# Mutations in a minibinder designed against a DUF1638 protein

Target, a DUF1638 domain-containing protein from Phascolarctobacterium: MGKRAIYSCITLQKELENTIKKIGFDGKVTYLNVALHSDPQKMHETLQRIIDENTEAEEIVICVSGCGKATCDLKATTCPIAVPRTMDCIDVLLTGSGIKRPDGAIFITKSWMNFMKNSTIDYAKLVQERGQAEAEIFLKQLYKGFTDFYIIDTGTYDLQEVEAYIMPLVKLLGGTLTRLPGPYKVLEKLVSGKYDDSVIAIPKGGTLSIHEFDGLRPCTIKK

Starting minibinder, 63 residues: MRRRLILFFRLKNFSREDAEELLFLISHIFRSKNKKNIELRLYYRKSPDGKISYVIIVVTYED

In silico complex, binder last:
């Protein structure tokens, strides 16, 4: 019996869990350290090692859209691999929405909120540690030039909870908060194994060409 | 023109994994600023007694 294995960015966890609940998935799901998204070379090396060291999976599904094309030149050394044809995890969530992704925008999900509220750059924690005035100065500098917040409605969490969390920051920055639909259709393709052109599928022995990403938005994060 | 922002944190009981999560959050913010060639570097050290973590995140980018 062959098993597929999924390796995914943790920021996609809610959507992937919902997809698996809906469709079913017989295999292991492993979540990758989120810091790898800011280090495409390390992401690539980690993914290649996972593939090379594979002894059990008959296919590896990579639910990762690391900026800097971290999946480019991955070699399917032990089994076929499948990845989304997207440039980042936000694009994964927006697949199937038909929406032109806004420029200069911060995208918010419950996963992002959970990371933020447990972090040292959380608004309330900064106020507790530095006082209101210094927290405001820090956040205004960190978010300088930036006023447009979008919460991505994937149907997997309470939008009002997340909106309530982020609204004080949005107000501090004089910004706006708008909902966008995030139907994450590529995750359904990846989980089901019924791939279409939104999925890059590489047979065993193949290499994922950089040209699989031709025509997508350019990556802004350098190695 | 290449720009630089340096963020410094002195934190109690803050692991390298916590610093890597912070790096992710900072990268998410800067990706949103529509800047080119964004590079982030993480410097992490502990005090000699291991109780304090010093975290520096350096962000460089092009307009």
């Amino acid at each position: 019996m062959g098993k597929r294995a999924i390796y995914s960015c943790i920021t996609l966890q809610k959507e992937l869990e919902n997809t698996i609940k809906k469709i079913g998935f017989d295999g292991k799901v492993t979540y990758l350290n989120v810091a790898l998204h800011s280090d495409p070379q390390k992401m690539h090396e980690t993914l290649q090692r996972i593939i090379d060291e594979n002894t059990e999976a008959e296919e590896i599904v990579i639910c990762v859209s690391g900026c800097g094309k971290a999946t480019c030149d991955l070699k399917a050394t032990t089994c076929p691999i499948a990845v989304p044809r997207t440039m980042d995890c936000i694009d994964v969530l927006l697949t199937g929405s038909g929406i032109k992704r806004p420029d200069g925008a911060i995208f918010i999900t419950k996963s992002w909120m959970n990371f933020m509220k447990n972090s040292t750059i959380d608004y309330a924690k900064l106020v507790q540690e530095r006082g209101q005035a210094e927290a405001e100065i820090f956040l205004k500098q960190l978010y300088k030039g930036f006023t447009d917040f979008y919460i991505i409605d994937t149907g997997t969490y309470d939008l009002q909870e997340v909106e309530a969390y982020i609204m004080p920051l949005v107000k501090l920055l004089g910004g706006t908060l708008t909902r966008l639909p995030g139907p994450y259709k590529v995750l359904e393709k990846l989980v089901s194994g019924k791939y279409d052109d939104s999925v890059i599928a590489i047979p065993k022995g193949g290499t994922l060409s950089i040209h699989e990403f031709d025509g997508l938005r350019p990556c802004t994060i350098k190695k | 023109m290449r720009r630089r922002l340096i963020l410094f944190f002195r934190l109690k009981n803050f692991s390298r994994e916590d610093a890597e999560e912070l790096l992710f959050l900072i990268s998410h913010i800067f990706r949103s600023k529509n800047k080119k060639n964004i590079e982030l570097r993480l410097y992490y050290r502990k005090s000699p007694d291991g109780k304090i973590s010093y975290v520096i995140i350096v962000v460089t980018y092009e307009d």

The binder's first helix lies across a largely hydrophobic site formed by target I90, I106, W112, F115, M116, I121, L142, Y143 and F146. Its first strand reaches target T120 and F138, and the loop after the helix forms backbone hydrogen bonds with target T220. All structures and effects on binding described here come from computational prediction, not measurement.

Every mutation is in the binder. Each variant is made from, and compared with, the working design, meaning the best one up to that point.

## F24N + H28L + K33V

In the binder helix, F24 rests against target T11, V34 and H37. H28 contacts target I90 and W112 and hydrogen-bonds to the F107 backbone, while K33 meets target Y143 and bonds to the L142 backbone. There is reason to expect that these mutations leave binding about the same, and the starting design is kept.

The binder shifts. N24 hydrogen-bonds to target K223, L28 meets S38, W112 and F115, and V33 meets F146. The first strand gains backbone bonds to target Q141 and K144 but gives up some hydrophobic contacts, so gains and losses may cancel.

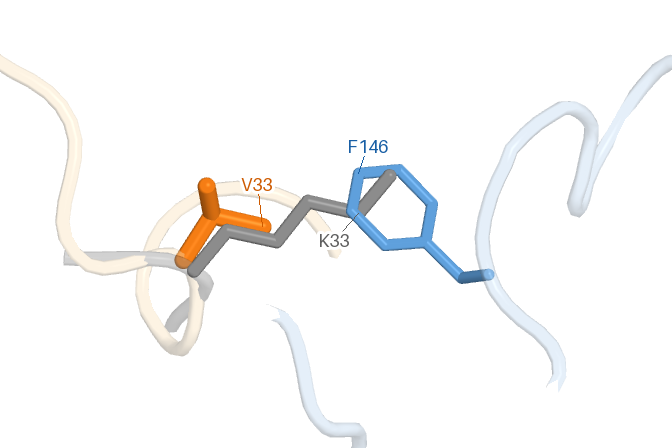
K33V beside target F146, with the old binder laid onto the new pose, the old side chain gray, the new one orange and target residues blue. Only one of the repeated predictions is pictured each time, with dashes for its possible hydrogen bonds; some don't hold up in repeat predictions, and the text doesn't count them.

## F9H + I26S + K36L + L40I

Strand residue F9 sits against target T120, I121 and F138. Helix residue I26, loop residue K36 and second-strand residue L40 only graze target I121, T220 and S38, respectively. The model predicts greatly impaired binding, and the mutations are dropped.

No reliable placement emerges. Putting polar side chains at 9 and 26, both facing target I121, may weaken a hydrophobic patch, though neither change is tested alone.

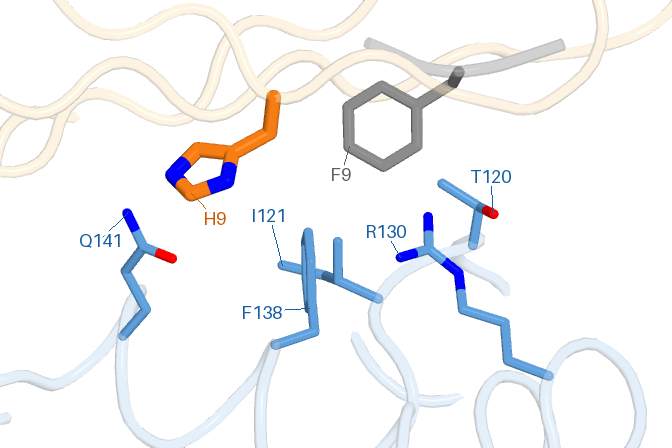
F9H near target T120, I121, R130, F138 and Q141, with the variant laid onto the earlier design's pose.

## L11E

L11, in the first strand, leans on target T120. With glutamate here, the binder is predicted to bind less strongly, so the working design stands.

The complex is too uncertain to read contacts from. Trading a nonpolar contact for a charge may be costly in this particular sequence.

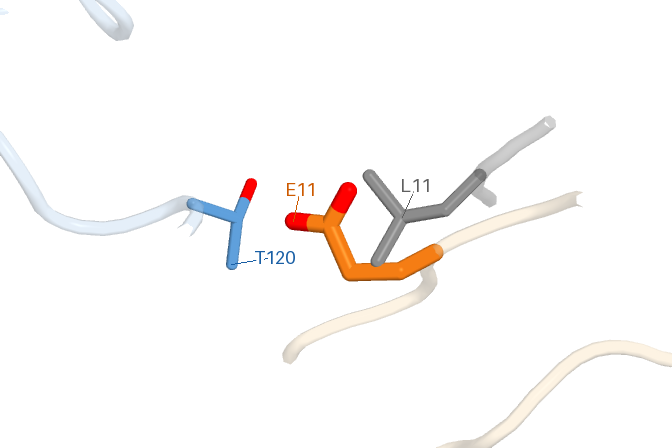
L11E beside target T120, with the variant laid onto the earlier design's pose.

## F8M + E20K + L22R

Strand residue F8 brushes target R130, while helix residues E20 and L22 contact target A35 and I121, respectively. The predicted affinity comes out far behind the working design's, and the variant is set aside.

The model cannot settle on a binding mode. Arginine brings a charge to hydrophobic target I121, a plausible penalty, but the charge reversal at 20 or the change at 8 could also contribute.

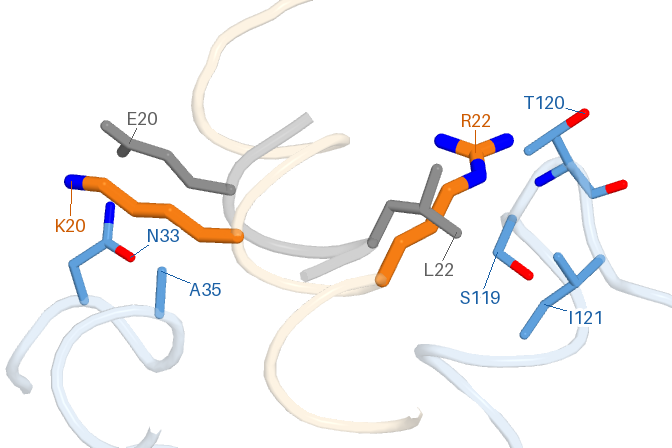
L22R and E20K near target N33, A35, S119, T120 and I121, with the variant laid onto the earlier design's pose.

## L7F

L7 projects from the first strand onto target F138. Phenylalanine here is expected to strengthen binding, and this variant becomes the working design.

F7 keeps target F138 and also reaches L142, although binder L5 loses target Q141 and binder R2 comes near the like-charged target K222. The larger aromatic side chain probably covers this hydrophobic surface more fully.

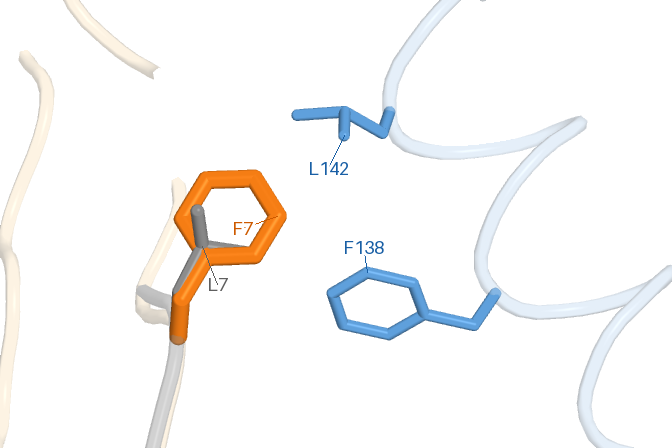
L7F with target F138 and L142.

## F9Y + L22Q + H28Y + K36E

Binder F9 and L22 both contact target T120 and I121, with F9 also on F138. H28 meets target I90, W112 and the F107 backbone, and K36 skims T220. The computed result is impaired binding, and none of these mutations is kept.

Y9 and Q22 both hydrogen-bond to target T120, but Q22 no longer covers I121. Y28 keeps target W112 and the F107 bond without I90, and E36 has no lasting contact. The new hydrogen bonds may not repay the lost nonpolar contact.

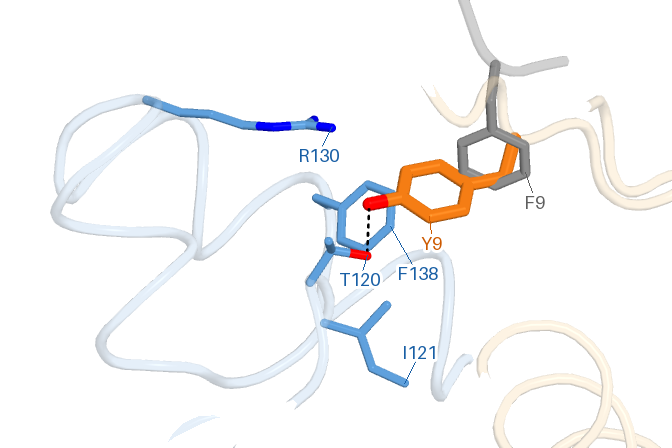
F9Y near target T120, I121, R130 and F138, with the old binder laid onto the new pose.

## F9Q + I29F + I38L

F9 covers target T120, I121 and F138, and helix residue I29 fits against target L142 and Y143. Loop residue I38 touches target T220 and I221 and pairs backbones with T220 and K222. So mutated, the binder is predicted to bind far less strongly, and it is discarded.

No dependable complex is obtained. Glutamine removes an aromatic contact and phenylalanine may crowd position 29, but the effects cannot be separated.

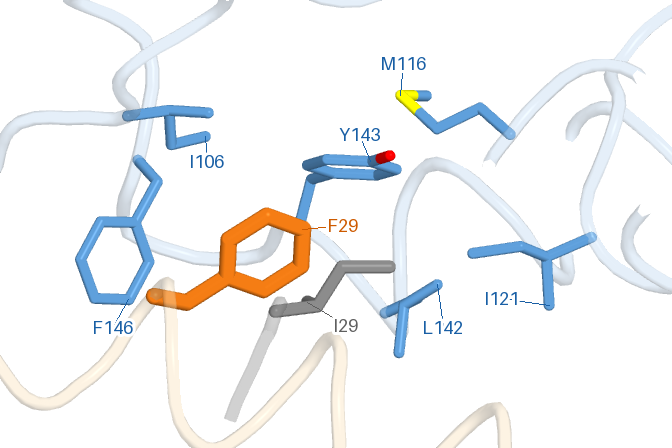
I29F among target I106, M116, I121, L142, Y143 and F146.

## L11E + K12R + H28Y

L11 touches target T120, while its strand neighbor K12 has no persistent target contact. H28 lies against target I90 and W112 and bonds to the F107 backbone. The modelled affinity comes out ahead, making this the working design.

Y28 retains the histidine's contacts and also rests on target F107. E11 still touches T120, R12 stays free of the target, and binder K33 gains a bond to the target K144 backbone. Tyrosine's larger ring is a plausible contributor, but it is not isolated and also appeared in a variant predicted to be weaker. L11E alone was unfavorable, so context evidently matters.

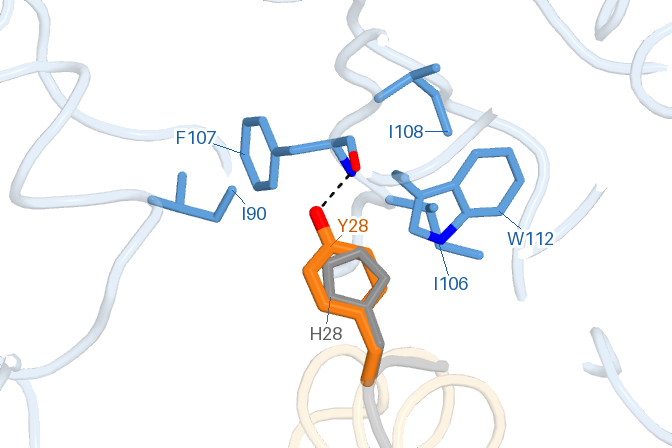
H28Y with target I90, I106, F107, I108 and W112.

## R31K

Helix residue R31 hydrogen-bonds to the backbone of target H37 and lies along I221. There is reason to expect that lysine makes binding much weaker, so arginine stays.

K31 keeps target I221 but not the H37 bond. Binder N37 and I38 lose their backbone bonds to target T220, and L25 loses I121, while F30 gains L142. Since the charge is unchanged, arginine's reach and hydrogen-bonding geometry probably help hold the helix and following loop in place.

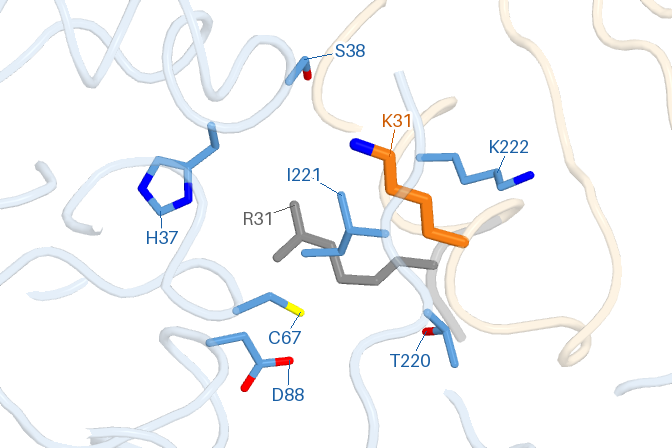
R31K near target H37, S38, C67, D88, T220, I221 and K222.

## E21N + L25S + S27L + N37F

In the helix, E21 touches target F115, L25 nestles among F115, M116 and I121, and S27 grazes S38 and I221. Loop residue N37 pairs backbones with target T220. The model indicates severely impaired binding, and the working design is retained.

The binder's position becomes uncertain. Small, polar serine at 25 would leave a hydrophobic patch poorly covered, a likely but unisolated cause.

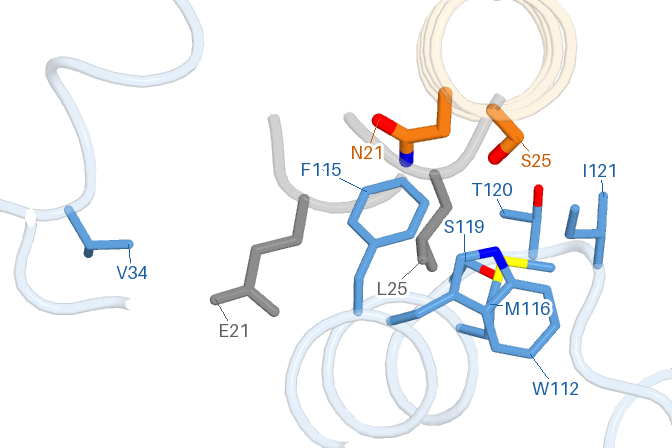
L25S and E21N near target V34, W112, F115, M116, S119, T120 and I121.

## L22R + N37H + I38S + L40M

L22 contacts target I121. N37 and I38 make the loop's backbone bonds to the target segment T220 to K222, and L40 lightly touches I221. This binder is expected to bind much less strongly and is not carried forward.

No convincing arrangement is found. Both variants containing L22R fare poorly, consistent with a dislike of charge beside target I121, although the loop changes may matter too.

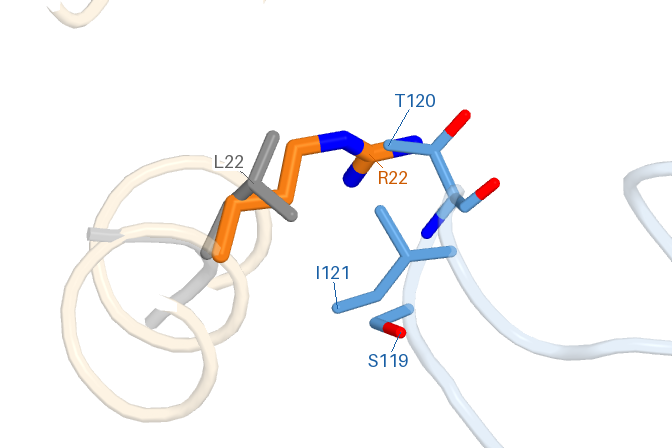
L22R near target S119, T120 and I121, with the variant laid onto the earlier design's pose.

## S32L + K35L + I38L + K51L

Helix residue S32 bonds to the target A105 backbone and touches F146. In the loops, K35 grazes target T220, I38 pairs with T220 and K222 while touching I221, and K51 has no stable target contact. The predicted affinity comes out ahead, and this becomes the working design.

L32 exchanges serine's hydrogen bond for contact with target I106 and F107 alongside F146. L35 makes a backbone bond to target T220, L38 keeps only the backbone pairing, and L51 remains off the interface. Binder F9 loses target T120, and Y28 no longer rests on F107. Filling the hydrophobic space around position 32 is an attractive explanation, though the mutations are tested only together.

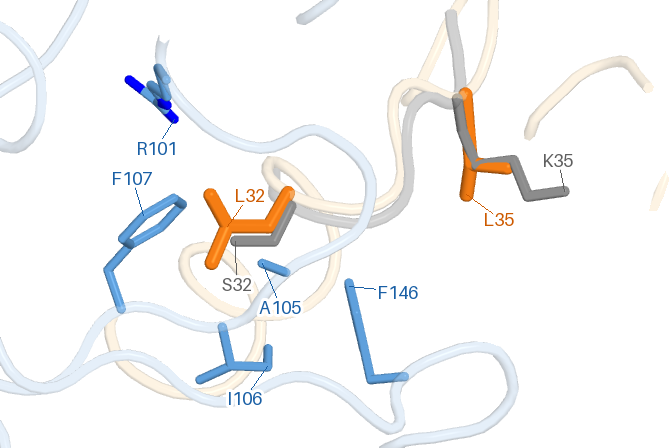
S32L and K35L with target R101, A105, I106, F107 and F146.

## F7L + F8R + Y28H + L51E

F7 covers target F138 and L142, and F8 brushes R130. Y28 meets target I90, W112 and the F107 backbone, while L51 makes no regular contact. Binding is computed to be much weaker, and the variant is rejected.

L7 only just reaches target L142, H28 keeps only W112, and neither R8 nor E51 engages the target. Binder F24 also loses a backbone bond to target S38. Shrinking the side chains at 7 and 28 probably accounts for much of the loss.

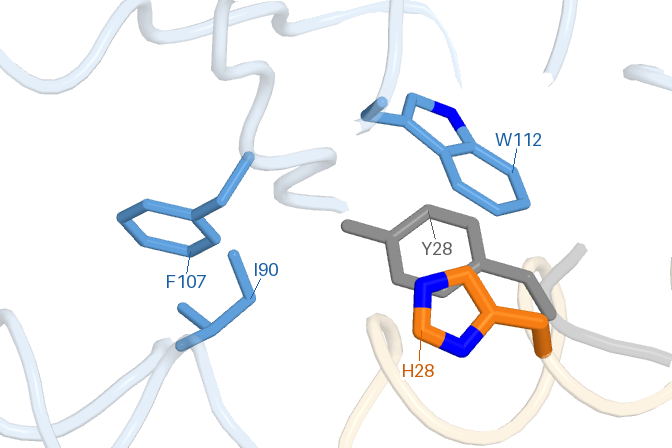
Y28H with target I90, F107 and W112.

## F8R

F8 makes only glancing contact with target R130. The model reports essentially unaltered binding with arginine here, so the working design keeps F8.

R8 forms a backbone hydrogen bond with target R130, which does not depend on the side chain's identity. Position 8 appears permissive, suggesting that the preceding variant's loss arose from its other mutations.

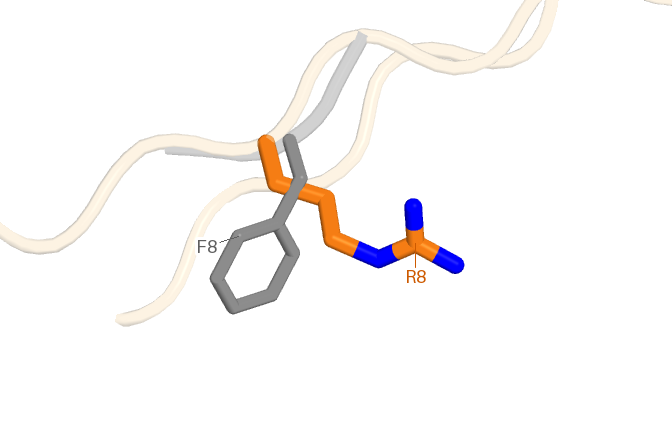
F8R, with no target residue close enough to be drawn.

## F7L + E21D + L25M

F7 lies on target F138 and L142, E21 on F115, and L25 on F115, M116 and I121. With these replacements, the binder is predicted to bind far less strongly, and they are not adopted.

The model gives no trustworthy pose. F7L reverses a mutation that was favorable alone, but the shorter aspartate and more flexible methionine may also fit less well against target F115.

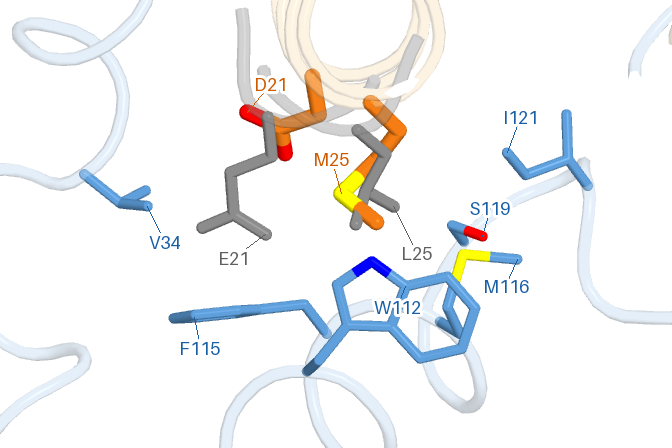
L25M and E21D near target V34, W112, F115, M116, S119 and I121.

## I29A + F30Y + L38I

I29 sits against target L142 and Y143, its helix neighbor F30 skims L142, and L38 pairs backbones with T220 and K222. The expected affinity falls far behind, leaving the working design in place.

Where the binder sits is unresolved. Alanine probably leaves a gap against target L142 and Y143, whereas isoleucine at 38 was accommodated in earlier working designs.

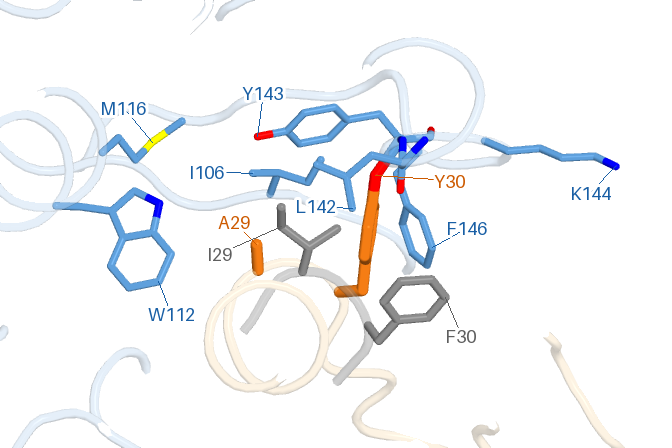
I29A and F30Y near target I106, W112, M116, L142, Y143, K144 and F146.

## The final design

The best design carries L7F + L11E + K12R + H28Y + S32L + K35L + I38L + K51L. It is predicted to bind far better than the starting design, with a confidently modelled interface.

Final sequence: MRRRLIFFFRERNFSREDAEELLFLISYIFRLKNLKNLELRLYYRKSPDGLISYVIIVVTYED

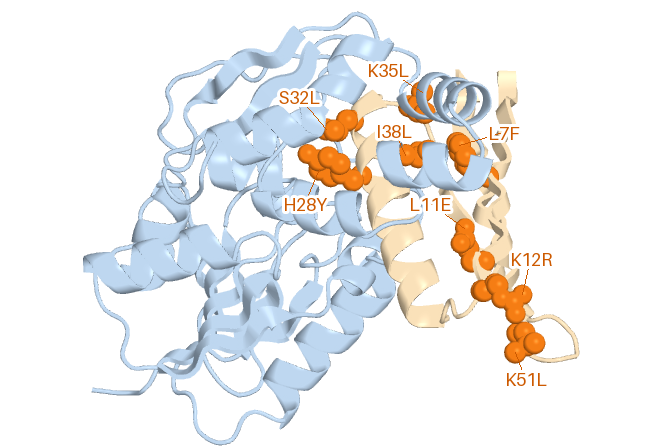
The whole final complex, with the target pale blue, the binder pale orange and side chains that differ from the start shown as orange spheres.

## What the target wants from a binder

The predictions favor a continuous hydrophobic face on the binder helix: L22 against target I121, L25 against F115, M116 and I121, I29 against L142 and Y143, and L32 against I106, F107 and F146. Tyrosine at 28 adds a ring beside target I90 and W112 and a hydrogen bond to the F107 backbone. F24 covers target T11, V34 and H37, though one variant with a shifted pose does without it. On the first strand, phenylalanines at 7 and 9 cover target F138, L142 and I121. Arginine at 31 bonds to the target H37 backbone and appears to support the loop's backbone pairing with T220 and K222.

Single mutations directly support phenylalanine over leucine at 7 and arginine over lysine at 31, and they show that position 8 tolerates arginine. Glutamate at 11 is unfavorable alone and is retained only as part of a combination. On the less direct evidence of grouped mutations, the predictions favor avoiding polar or charged replacements at 9, 22 and 25, and either shrinking or enlarging the isoleucine at 29.